Scientist: What surface of the protein NrdI does this nanobody cover? The sequences are numbered sequentially along each chain, without an antibody numbering scheme.

Target: MLLAYDSMTGNVKRFIHKLNMPAVQIGEDLVIDEDFILITYTTGFGNVPERVLEFLERNNEKLKGVSASGNRNWGDMFGASADKISAKYEVPIVSKFELSGTNNDVEYFKERVREIATH

Starting binder: EVQLVESGGRLVRTGGSLRLSCAASGFTSSIVLVGWFRQAPGKEREVVAAILTASGSTWHADFVKGRFTISRDNAKNTVYLQMNSLKPEDTAVYYCAAQTGDNLSSPFAYWGQGTQVTVSS

Predicted structure:
């Protein structure tokens, strides 16, 4: 399973590094022609970053799930960019994690990806 | 197109309670987030609480925690703000606002006209 990610402060990039899985950072010219999981961050009131929305407009056909880094200051709305992407593109939320994620967050993510990959 | 109509604002005494309603109509299935805002005379508009429509997850500003609760009734396309232990500083026009799925990178695009809440000492 390929991972596609965006990271503003390095938190998502550090989480990706812990996973030891095939990953690519999103960019203007990136086109993904295989199944992938998106890992993003959250801004404002659970807003999806503009770079991520532009990427998904071009690459949503192979999107199989989404995870988000978030801030616990938002309480139950932490990581809400994942909720909004999941609702828009009808894909499961894989996970949410704070900052660069814990070892438990890494193991949970891997388990969730294995579950999704059986489809 | 989404339309939002607030109701329930009135005069209440300090320590009282009030429930505001935000009735949504139009393309309500496109709404992903609803928020309550308030604006007192001479002050900037400020966010009070928000709710995600899909999950029901909520957020409340620190100055209202323990006193105000946002909730929703999907069957009625209505979001509520339960306001308890009201103080004179809660006096403001209260607005509901919505974010829709066609604009997930930007905050609330649709606003109601507001409902006046006045808390007397």

Colleague: It covers two helical stretches and nearby loops, where the target's hydrophobic Phe45, Leu53, Trp74 and Met77 lie among charged residues such as Glu50, Asp76, Lys84 and Lys88. The structures and the direction of every binding change are computed predictions, unconfirmed by measurement. Each variant is compared with the reference, the best design so far.

Scientist: What does S57G do in CDR2?

Colleague: Predicted affinity stays about level. The binder's Ser57 hydrogen-bonds to the backbone of target Asp76 and rests against Asp76 and Met77. Glycine only grazes them, so the serine seems dispensable. The start remains the reference.

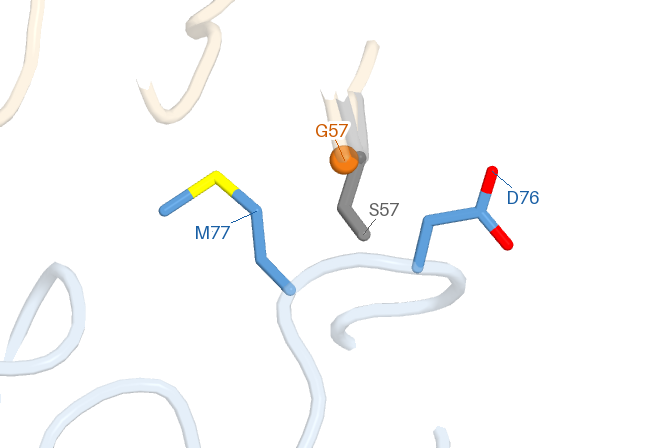
The S57G site, with the old side chain in gray, the new residue in orange, and target Asp76 and Met77 in blue. In every panel, a dashed line is a polar contact in that particular model; the text follows the consensus of the predictions, so the two can differ.

Scientist: And Q99D, in CDR3?

Colleague: It is predicted to be harmless, but no improvement. Glutamine's hydrogen bonds to target Asn47 and Lys84 give way to a salt bridge with Lys84. Binder Leu104 also loses its backbone bond to target Val48, and binder Ser105 its contact with target Glu50, perhaps offsetting the charge pairing.

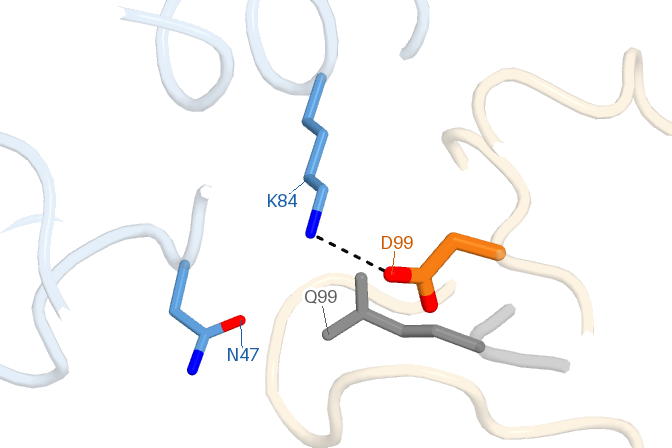
Q99D with target Asn47 and Lys84.

Scientist: What about L33I in CDR1 with L104I in CDR3?

Colleague: The predicted effect is neutral, so neither is kept. Position 33 still meets target Met77, while position 104 retains target Leu53, Lys84 and Lys88 but loses Val48, including the backbone bond. Binder Val32 gains contact with target Asp83. The two replacements' separate effects are unknown here.

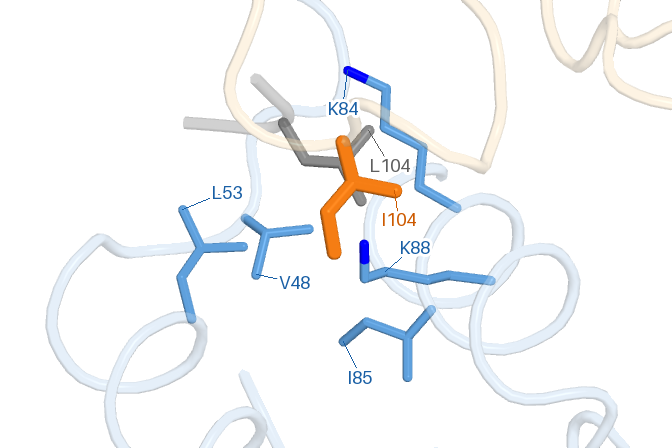
L104I with target Val48, Leu53, Lys84, Ile85 and Lys88.

Scientist: How does S106G fare in CDR3?

Colleague: Predicted binding hardly moves, and the reference stands. Serine only brushes target Asn47, whereas glycine hydrogen-bonds to it through the backbone. Added loop flexibility may cancel that bond's benefit.

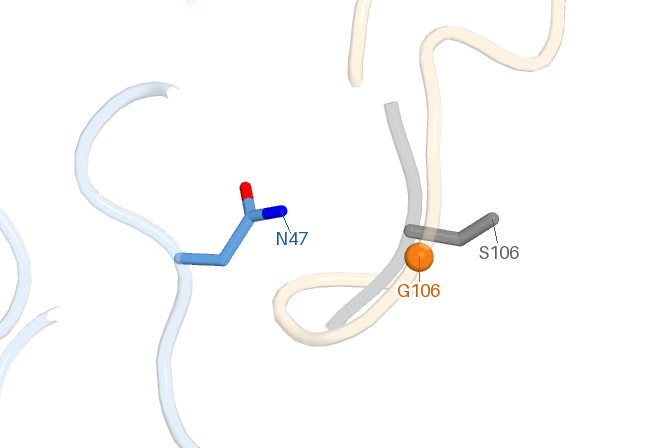
S106G beside target Asn47.

Scientist: And G101V, in the same loop?

Colleague: This variant is predicted to bind more tightly and becomes the reference. Valine keeps glycine's backbone hydrogen bond to target Lys88 and adds a side chain against that residue. Binder Leu33 and Gln99 also settle against target Lys84. Lysine has a long hydrocarbon stem beneath its charge, and covering these stems plausibly explains the gain.

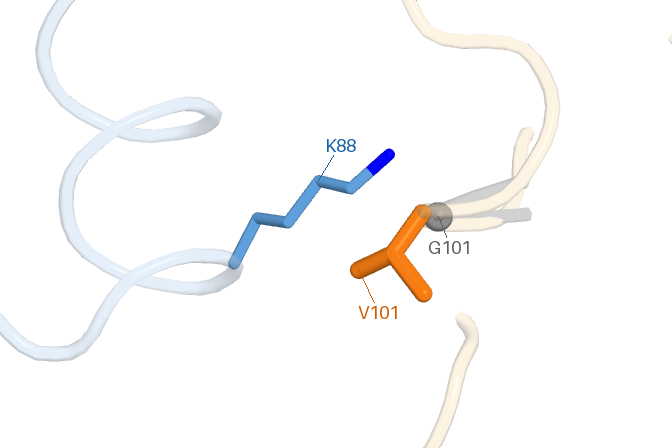
G101V beside target Lys88.

Scientist: What happens with S57F in CDR2 and P107S in CDR3?

Colleague: Predicted affinity is essentially unchanged, and neither carries forward. Phenylalanine lies against target Asp76, as serine does in this reference, so the ring finds no extra partner. Position 107 stays marginal, skimming target Asn47 as proline, and Phe45 and Asn47 as serine.

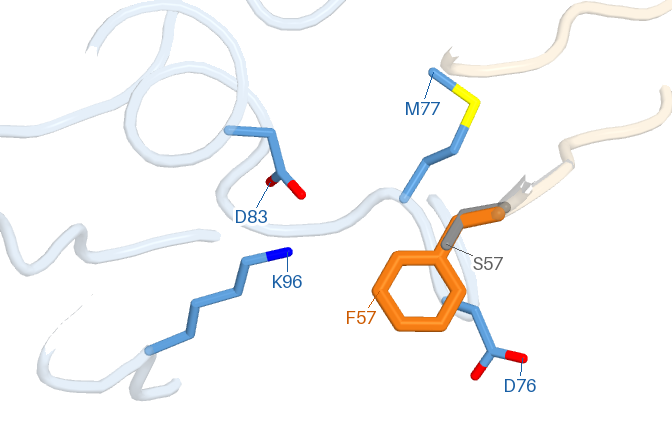
S57F with target Asp76, Met77, Asp83 and Lys96.

Scientist: What about S57G with its neighbor T58A?

Colleague: Predicted affinity rises, and both replacements enter the reference. Position 57 loosens its contact with target Asp76, while position 58, previously at the fringe, forms a backbone-to-backbone hydrogen bond with it. Binder Ala50 shifts from target Met77 to Phe45, binder Val101 reaches target Ala87, and binder Leu104 loses its bond to target Val48. Smaller side chains may let CDR2 sit closer. S57G alone is neutral in the starting design, but T58A is not isolated, so the credit belongs to the pair.

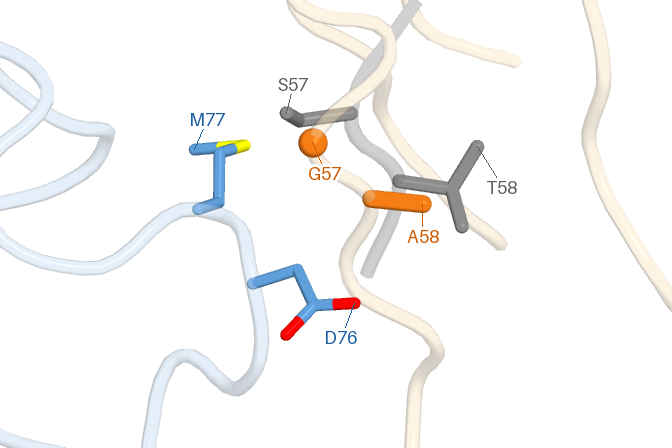
T58A and S57G with target Asp76 and Met77.

Scientist: And V32Y in CDR1 with W59M in CDR2?

Colleague: The predicted effect is strongly negative. In the reference, binder Val32 leans on target Lys84, and binder Trp59 spans target Phe45, Trp74 and Met77. The variant cannot be placed reliably, so its contacts are unknown. Losing the broad tryptophan ring could be responsible, as could crowding by tyrosine.

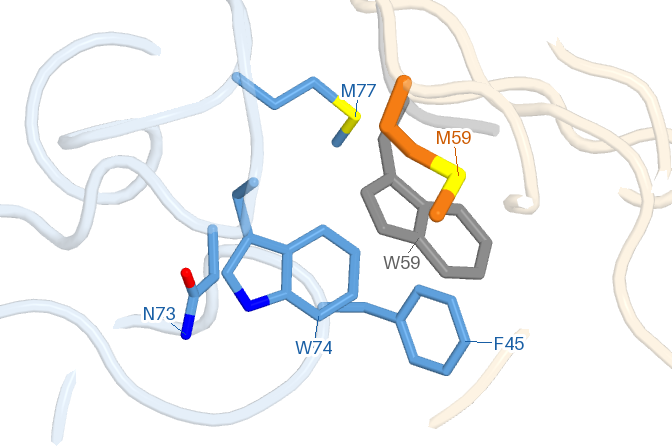
W59M with target Phe45, Asn73, Trp74 and Met77.

Scientist: How do L104F and F108M do in CDR3?

Colleague: This variant is predicted to bind more weakly. Phenylalanine meets the same target Leu53, Lys84 and Lys88 as leucine, and methionine turns a glancing contact with target Phe45 into a fuller one. Binder Asp102 even gains a salt bridge to target Lys88, although binder Gln99 stops resting against target Lys84. These contacts do not readily explain the decline.

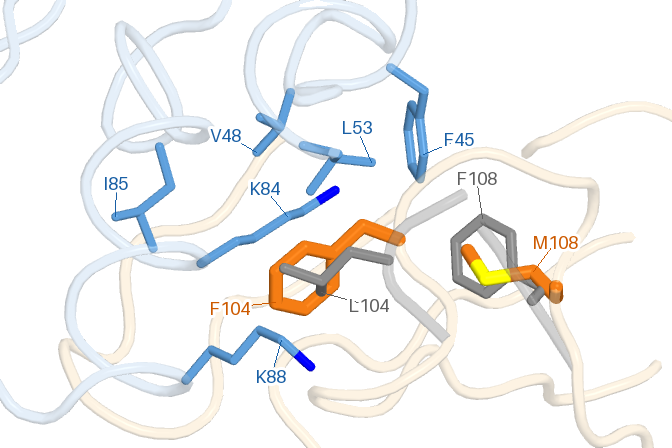
L104F and F108M with target residues including Phe45, Leu53, Lys84 and Lys88.

Scientist: And L104I with F108R?

Colleague: Predicted affinity falls sharply. Isoleucine keeps leucine's partners, while arginine finds no stable contact in place of phenylalanine's light touch on target Phe45. A charge near that aromatic surface may be unfavorable, or isoleucine may fit less well; the pair cannot separate these possibilities.

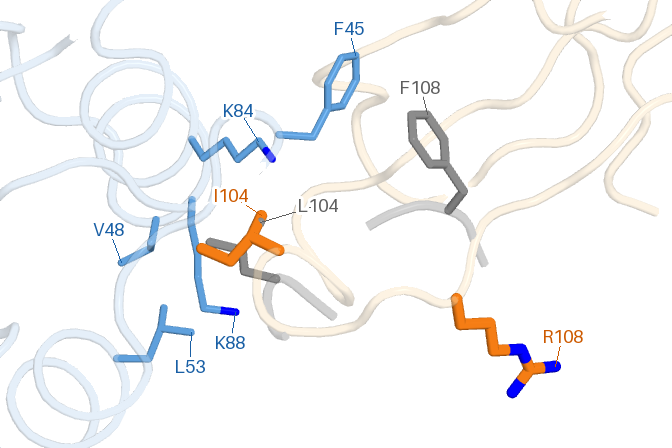
L104I and F108R with target Phe45, Val48, Leu53, Lys84 and Lys88.

Scientist: What about L33V in CDR1 and L52Q in CDR2?

Colleague: Together they are predicted to be very harmful. In the reference, both leucines contact target Met77, and binder Leu52 also covers target Ala80 and Asp83. No dependable bound arrangement emerges for the variant. Polar glutamine may suit this largely nonpolar patch poorly, though the shorter valine could contribute.

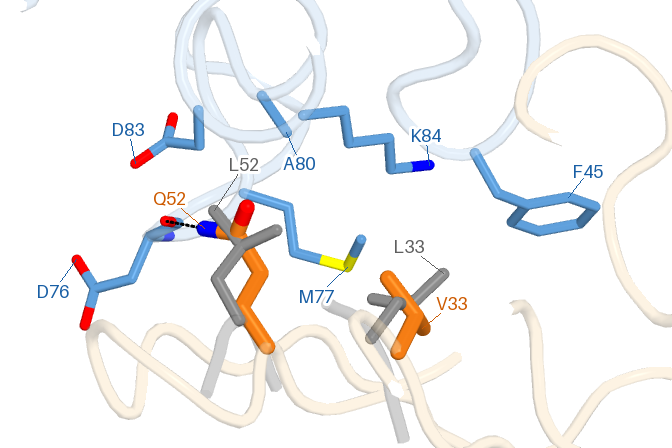
L52Q and L33V with target residues including Met77, Ala80 and Asp83.

Scientist: What about L52I with S105M in CDR3?

Colleague: The predicted effect is positive, making this the reference. Isoleucine preserves leucine's contacts with target Met77, Ala80 and Asp83. Methionine lies against target Glu50 and Leu53, which serine scarcely reaches. Binder Leu33 regains target Lys84, while binder Ala58 loses its backbone bond to target Asp76. Methionine's longer nonpolar reach is a plausible cause, but neither replacement is isolated.

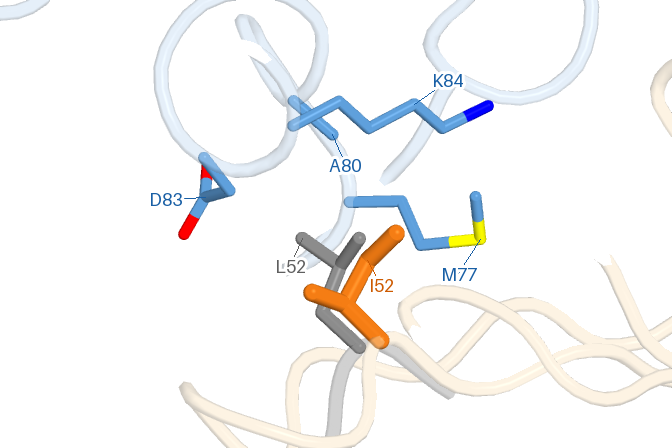
L52I with target Met77, Ala80, Asp83 and Lys84.

Scientist: How does D102N with L104I fare in CDR3?

Colleague: It is predicted to bind far more weakly. Position 102 loses its negative charge but only grazes target Lys88 either way, and position 104 keeps target Leu53, Lys84 and Lys88. The contacts leave this loss unexplained.

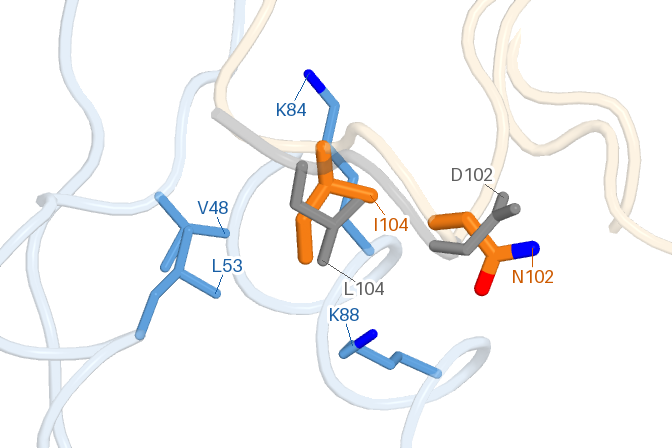
L104I and D102N with target Val48, Leu53, Lys84 and Lys88.

Scientist: And V101T?

Colleague: Predicted affinity holds about steady, and valine stays. Threonine has a similar branched shape and preserves both the contact with target Ala87 and Lys88 and the backbone bond to Lys88. Shape may matter more here than being wholly nonpolar.

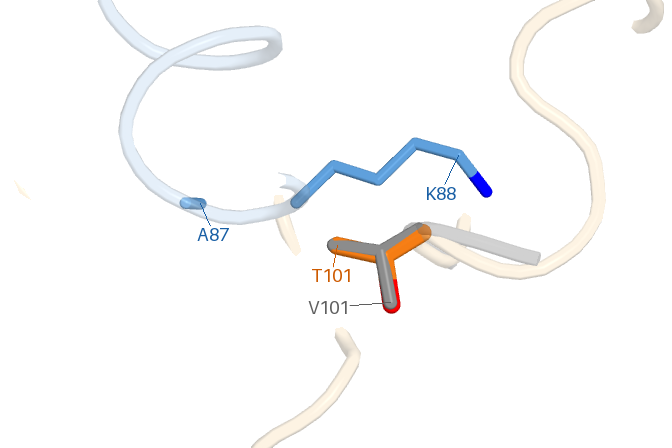
V101T with target Ala87 and Lys88.

Scientist: What does S55T in CDR2 do alongside D102N?

Colleague: The pair is predicted to be harmless, though it is not kept. Before and after, position 55 just skims target Asp83, and position 102 target Lys88. This suggests D102N is tolerated, casting suspicion on L104I in their earlier pairing.

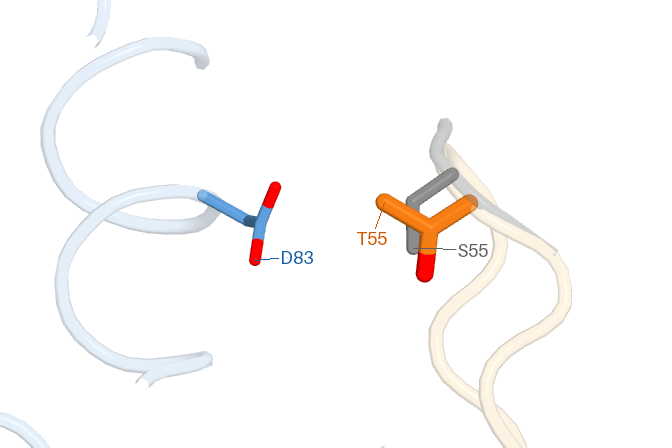
S55T beside target Asp83.

Scientist: And L33V with L104N?

Colleague: Predicted affinity drops steeply. Position 33 moves from target Lys84 to Met77. Asparagine at 104 keeps target Leu53 but loses both lysines. A polar amide probably covers their stems poorly, although L33V may share the blame.

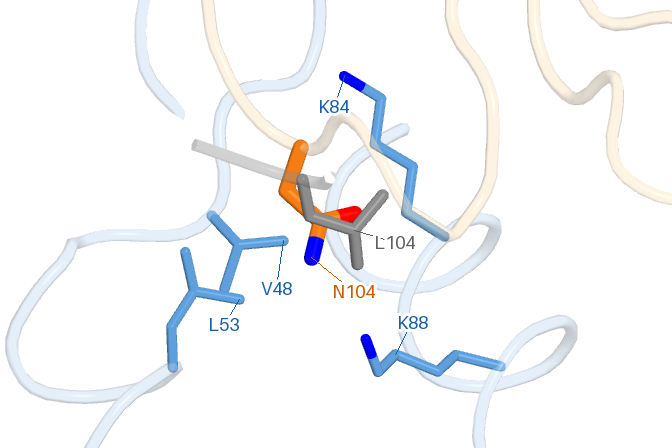
L104N with target Val48, Leu53, Lys84 and Lys88.

Scientist: What does L104I do alone?

Colleague: It is predicted to be very harmful, so leucine stays. Isoleucine retains target Leu53 but loses Lys84 and Lys88, and binder Leu33 also leaves target Lys84. Binder Ala58 regains its bond to target Asp76 without rescuing the variant. Branching nearer the backbone may spoil the fit. Yet isoleucine keeps those lysine contacts in other variants, and is tolerated alongside L33I in the starting design, so its cost apparently depends on the surrounding residues.

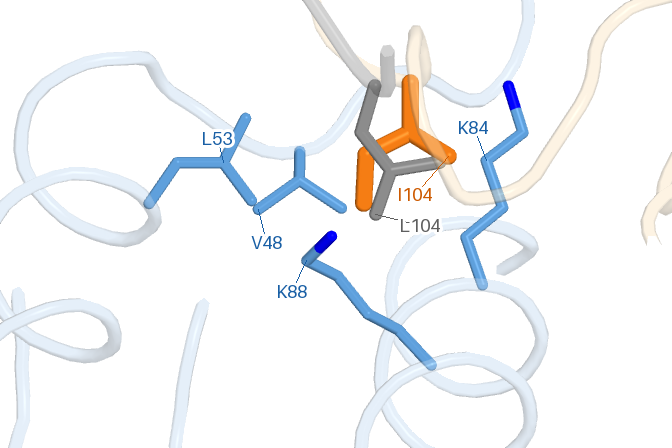
L104I with target Val48, Leu53, Lys84 and Lys88.

Scientist: Which design ranks highest overall?

Colleague: The one carrying L52I, S57G, T58A, G101V and S105M. It is predicted to bind far more tightly than the start, with a confidently modelled interface.

Its sequence is: EVQLVESGGRLVRTGGSLRLSCAASGFTSSIVLVGWFRQAPGKEREVVAAIITASGGAWHADFVKGRFTISRDNAKNTVYLQMNSLKPEDTAVYYCAAQTVDNLMSPFAYWGQGTQVTVSS

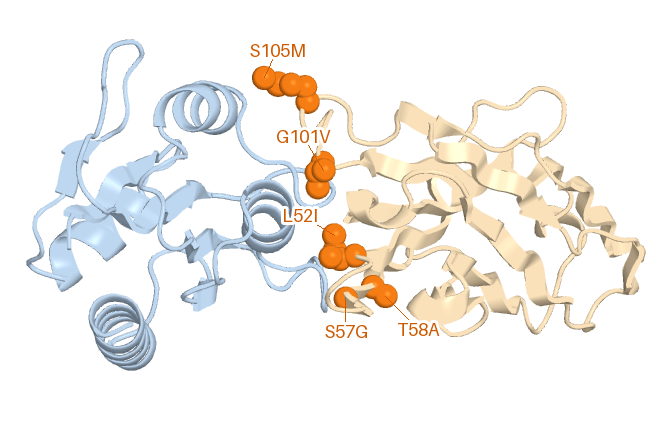
The whole final complex, with the target pale blue, the binder pale orange, and side chains that differ from the start as orange spheres.

Scientist: So what does this target want from a binder?

Colleague: The predictions favor nonpolar coverage of two areas. Around target Phe45, Trp74 and Met77, they favor the binder's aromatic Trp59 and a leucine or isoleucine at 52, with binder Val47, Ala50 and Phe108 gathered against target Phe45. Small residues at binder positions 57 and 58 are favored as a pair.

Along the helices, they favor leucine at binder position 104, bridging target Leu53, Lys84 and Lys88, and valine or threonine at 101, against target Ala87 and Lys88. Binder Met105, favored together with Ile52, covers target Glu50 and Leu53, while binder Val32, Leu33 and the hydrogen-bonding Gln99 surround target Lys84.

They argue against replacing binder Leu104 in the final design, even with its isomer, and against the combinations that remove Trp59, make position 52 polar or put a charge at 108. An extra hydrogen bond or salt bridge does not by itself ensure higher predicted affinity.